The target surface covered by the binder was built from helices, short pieces of strand and a loop, with hydrophobic side chains lying among polar and acidic ones. It belonged to a predicted nucleotidyltransferase from Microvirga, and the sequence used may be just one domain of that protein.

Target sequence: MKYEATILQNAVLKEAAAFGEKFQSLKTIAIFGSVARGEENPNSDIDIAFEWLKVEEIATKGLLADFQKAQAELEVWKSYLEQQFSRPVSLHLDHPYQLQKDAAEEAILAAIAASPLKIGKAVLAPTASVKSSGAQMLRPLLK

The starting design was a helical minibinder of 63 residues: MSKRQYEFILKVYVKLMKIYRKMGDKKELKLAKELTKQYAKGFYEEYGDEAKEFIEKVKKAMN

All structures and binding outcomes here were computed from models of the complex, and none was measured. The binder's first helix made most of the contacts, while its second helix reached target L64 and Q68. Each trial was built on the best design so far and compared with it.

Trial 1 replaced F with A at position 8, in the first helix, where the ring had rested against target F67, D94 and Y97. The variant ranked worse. The alanine only grazed target L99 and Q100, and binder L16 lost contact with target I58. A methyl group was probably too small to fill the space left by the ring.

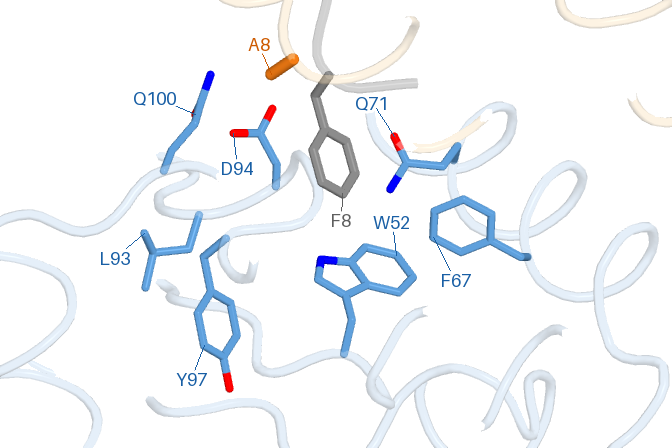
F to A at position 8, with the old side chain gray, the new one orange, and target residues including F67, D94 and Y97 blue. Only one of the repeated predictions is pictured each time, with dashes for its possible hydrogen bonds; the discussion ignores those that don't recur across predictions.

Trial 2 changed Q to E at position 5, a first-helix residue that had leaned on target L93. This was predicted to impair binding greatly. The glutamate still touched L93 but lay close to target E75, the binder shifted, and its L16 came away from target I58. Since Q and E are nearly the same size, repulsion between negative charges was the likely cause.

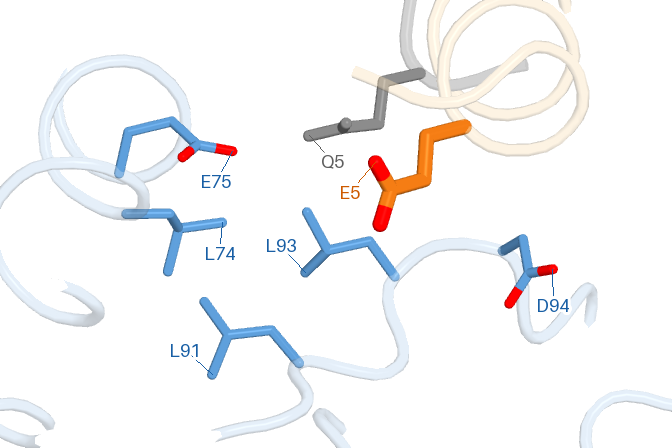
Q to E at position 5, with target L74, E75 and L93.

In trial 3 the replacement was Y to R at position 13, whose ring extended from the first helix to target L64, F67 and Q68. The result was expected to be a much weaker binder. It could not be placed reliably on the target, so its contacts were unknown. A flexible, charged side chain was plausibly a poor substitute for a ring on this largely hydrophobic patch.

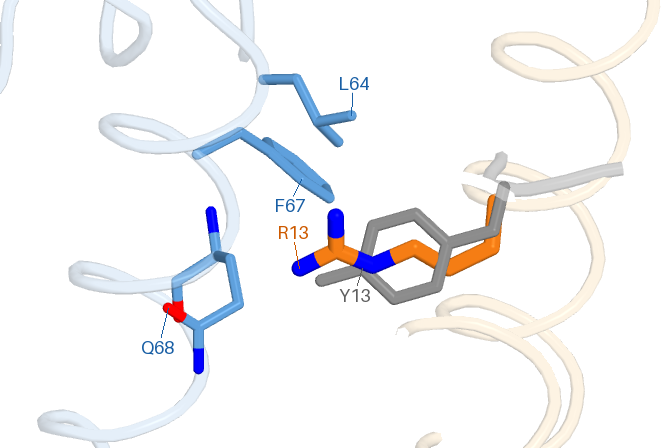
Y to R at position 13, laid onto the earlier design's pose beside target L64, F67 and Q68.

Trial 4 changed L to N at position 35, in the second helix, where leucine had touched target L64 and Q68. It ranked far worse. Asparagine kept only the contact with Q68, which suggested that the hydrophobic contact with target L64 mattered.

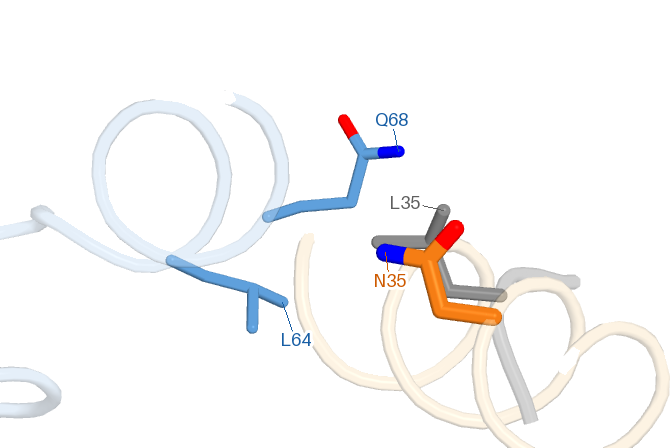
L to N at position 35, with target L64 and Q68.

Trial 5 combined V to F at position 12, Y to F at position 13 and I to L at position 19, all in the first helix. The valine had touched target F67 and Y97, the tyrosine target L64, F67 and Q68, and the isoleucine target V55, E56 and A59. Together they were expected to hurt badly. No dependable binding arrangement emerged. Crowding by the larger residue at position 12 was one possibility, but no single replacement could be blamed.

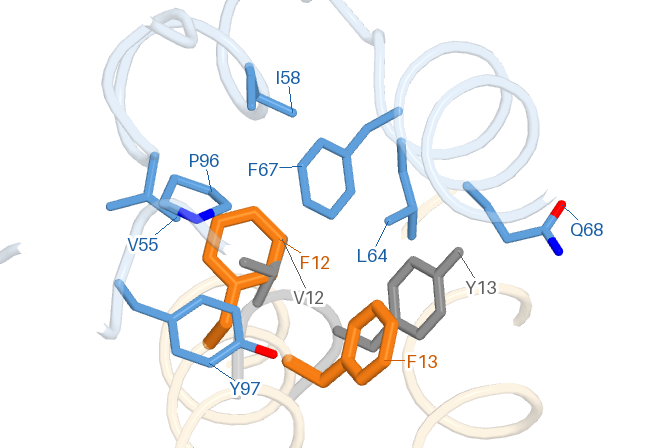
V to F at position 12 and Y to F at position 13, with target L64, F67, Q68 and Y97.

Trial 6 changed Q to R at position 5, where glutamine lay against target L93. This was predicted to improve binding, and the variant became the best design so far. Arginine kept that contact, reached target L74, hydrogen-bonded to the backbone of target Q71 and formed a salt bridge with target E75. Its length and positive charge probably suited the same acidic neighborhood that had disfavored glutamate.

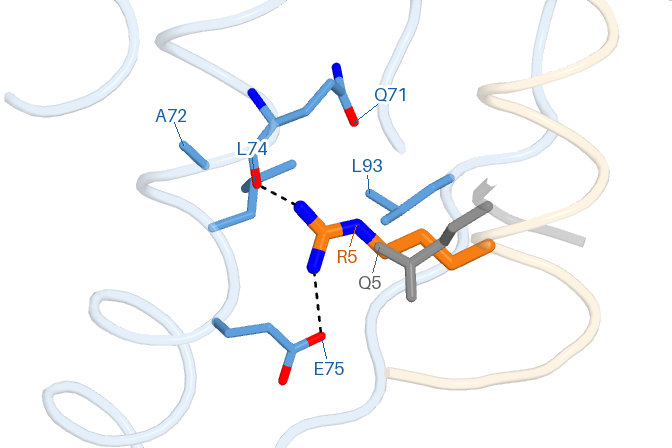
Q to R at position 5, with target Q71, L74, E75 and L93.

Trial 7 changed R to T at position 5, exchanging the side chain that engaged target Q71, L74, E75 and L93. The design ranked far worse. Only the L93 contact survived, presumably because threonine was too short to reach the others and had no charge to pair with target E75.

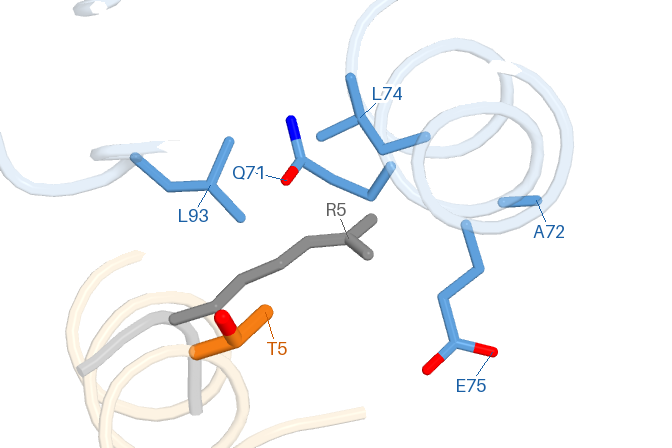
R to T at position 5, with target Q71, L74, E75 and L93.

Trial 8 joined K to L at position 11, in the first helix, with L to A at position 31 and L to I at position 35, in the second. The lysine had lacked a steady partner, while both leucines had touched target L64, and the one at 35 also target Q68. A weaker binder was expected from this set. Binder L11 met target L138, L141 and L142, binder F54 and K57 also reached L142, and binder R5 gained a hydrogen bond to target Q71. The isoleucine kept the old contacts, but the alanine hardly reached target L64. That loss may have outweighed the gains, though the replacements were not tested separately.

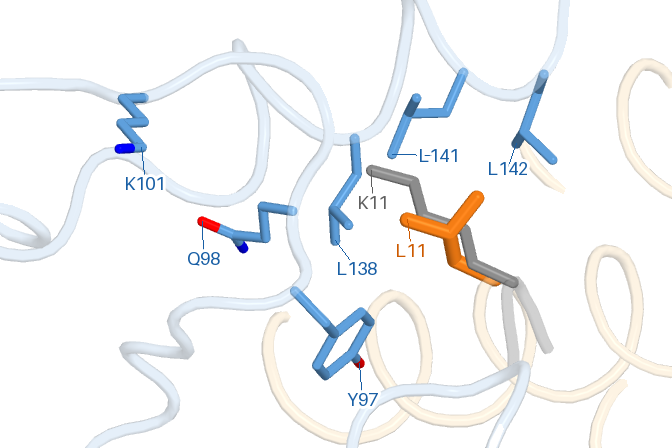
K to L at position 11, with target L138, L141 and L142.

Trial 9 changed R to Y at position 4, R to M at position 5 and L to S at position 35. In the first helix, binder R4 had formed a salt bridge with target D94, and binder R5 had engaged target Q71, L74, E75 and L93. The leucine had touched target L64 and Q68. The combination was predicted to impair binding severely, and the binder's placement became uncertain. Losing salt bridges along with a hydrophobic contact was a plausible explanation, with the share of each unknown.

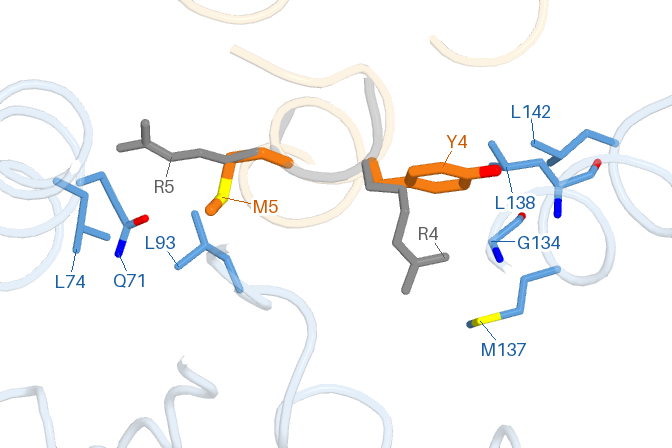
R to Y at position 4 and R to M at position 5, laid onto the earlier design's pose, with target Q71, L74 and L93.

Trial 10 changed F to L at position 8, where the ring now sat among target W52, F67, L93, D94 and Y97. It ranked far worse. Leucine touched target H95 instead, and the binder moved. Its R5 lost target L93 and paired with target D94, its V12 met target P96, and its L16 left target I58. Taken with the alanine result, this suggested that the site needed a broad, flat ring as well as hydrophobicity.

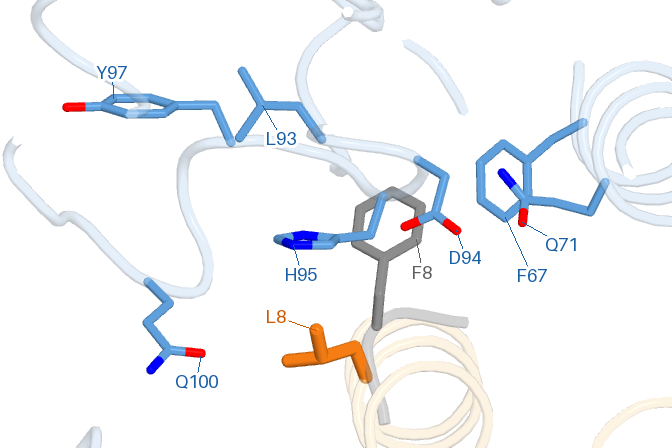
F to L at position 8, with target F67, D94, H95 and Y97.

In trial 11 the replacement was V to E at position 12, which at this stage touched target V55 and F67. Predicted binding was essentially unchanged, and valine stayed. Glutamate made the same contacts, perhaps using its methylene groups while its charged end remained in water.

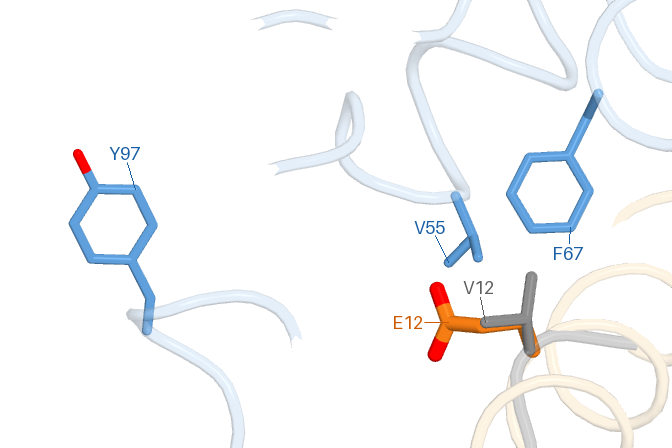
V to E at position 12, with target V55, F67 and Y97.

Trial 12 brought together K to R at position 11, K to E at position 15 and E to D at position 28. In the first helix, binder K11 had no lasting contact and K15 lay on target V55 and Y97; in the second, binder E28 only brushed target L64. The variant was expected to be a stronger binder, and all three replacements were carried forward. Binder E15 kept the old contacts and added packing and a hydrogen bond with target Q98, while binder R5 gained a hydrogen bond to target Q71. Binder R11 and D28 only skimmed target Y97 and L64, respectively. The added hydrogen bonds may have helped, but the credit belonged to the group.

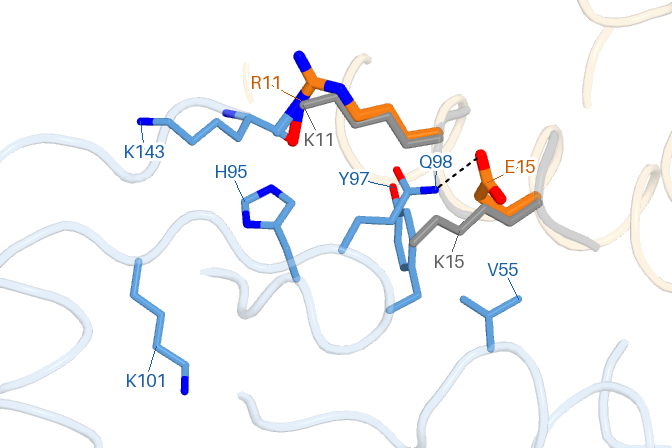
K to E at position 15 and K to R at position 11, with target V55, Y97 and Q98.

Trial 13 changed Y to D at position 20, where the first helix had set a ring against target A59 and L64. This was expected to hurt a great deal. Aspartate retained only a faint contact with A59, and was probably both too short and too polar for this nonpolar surface.

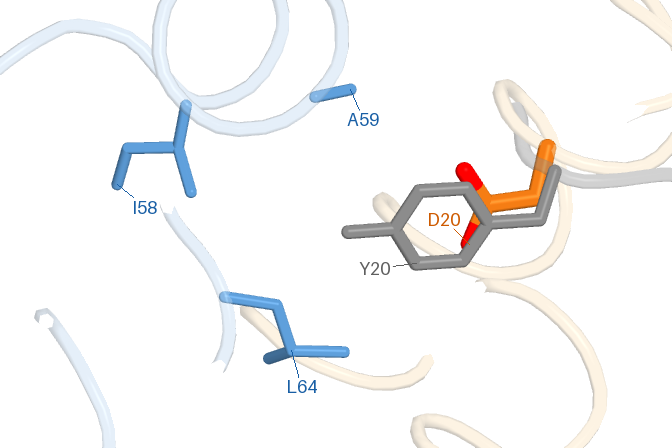
Y to D at position 20, with target I58, A59 and L64.

Trial 14 changed A to V at position 32, a second-helix residue that had scarcely reached target L64. The variant ranked better and became the best design so far. Valine settled against L64, its extra methyl groups probably closing a small gap.

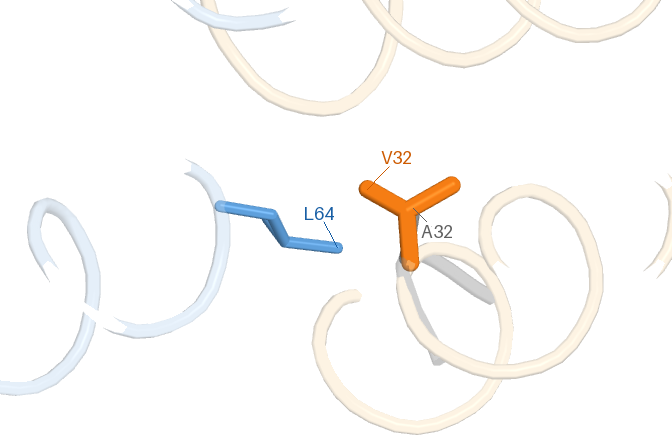
A to V at position 32, with target L64.

Trial 15 combined F to L at position 8, Y to M at position 20 and V to T at position 32. The phenylalanine had touched target W52, F67, Q71, D94 and Y97, the tyrosine target A59 and L64, and the valine target L64. A far weaker binder was expected. Leucine again met target H95 in a shifted complex, while methionine kept target L64 and threonine nearly lost it. Contacts changed elsewhere too: binder M23 reached target A59, for example, and binder E15 left target V55. The resemblance to trial 10 pointed to position 8, although the other replacements may have contributed.

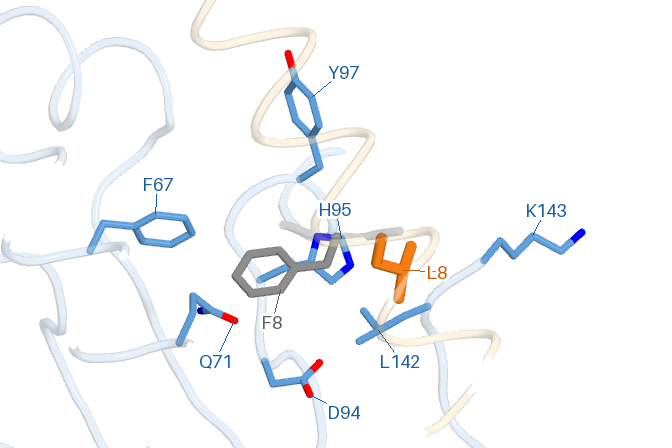
F to L at position 8, with target F67, Q71, D94, H95 and Y97.

Trial 16 changed M to N at position 1, R to Y at position 11 and V to T at position 12. The methionine, in the loop at the start of the chain, had touched target E75. The arginine by now lay on target L99 and hydrogen-bonded to the backbone of target Y97, and the valine touched target F67 and Y97. The set was predicted to impair binding. Asparagine hardly reached E75, tyrosine met target Q98, L141 and L142, and threonine kept F67 and hydrogen-bonded to Q98. Among other changes, binder R5 lost target L91 and binder K57 gained target L142. With gains and losses so mixed, the contacts gave no clear explanation.

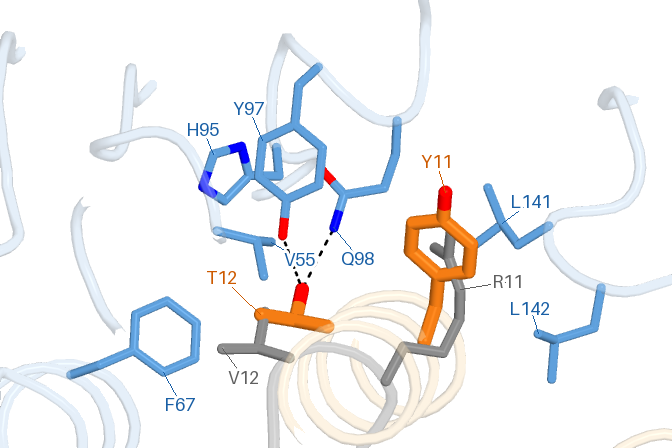
R to Y at position 11 and V to T at position 12, with target F67, Y97, Q98, L141 and L142.

The best design overall came from trial 14 and ranked far better than the start. It carried Q to R at position 5, K to R at position 11, K to E at position 15, E to D at position 28 and A to V at position 32, and its interface was predicted with confidence.

Final sequence: MSKRRYEFILRVYVELMKIYRKMGDKKDLKLVKELTKQYAKGFYEEYGDEAKEFIEKVKKAMN

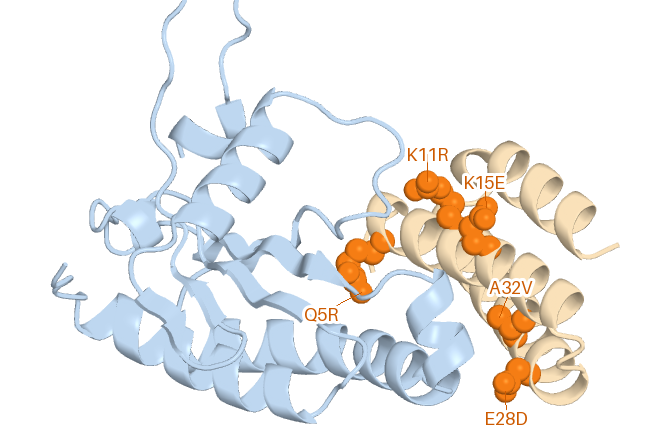
The whole final complex, with the target pale blue, the binder pale orange and the side chains that differ from the start as orange spheres.

The predictions favored a long, positive side chain at binder position 5, where the final arginine paired with target E75 and D94, and a phenylalanine at position 8 against target W52, F67 and Y97. Around target L64 they favored hydrophobic cover, supplied by binder Y13, Y20, V32 and L35. Binder R4, L16, I19 and L31 also lined the interface but were never tested alone, and binder R11, E15 and D28 were favored only as a set. Position 12 accepted either valine or glutamate. The predictions argued against an acidic or short residue at position 5, a smaller aliphatic one at position 8, and charged or small polar ones at positions 13, 20 and 35. Neither combination that added contacts near target L141 and L142 ranked better, so the favored course was to match the acidic patch with positive charge and keep target L64 and F67 closely covered.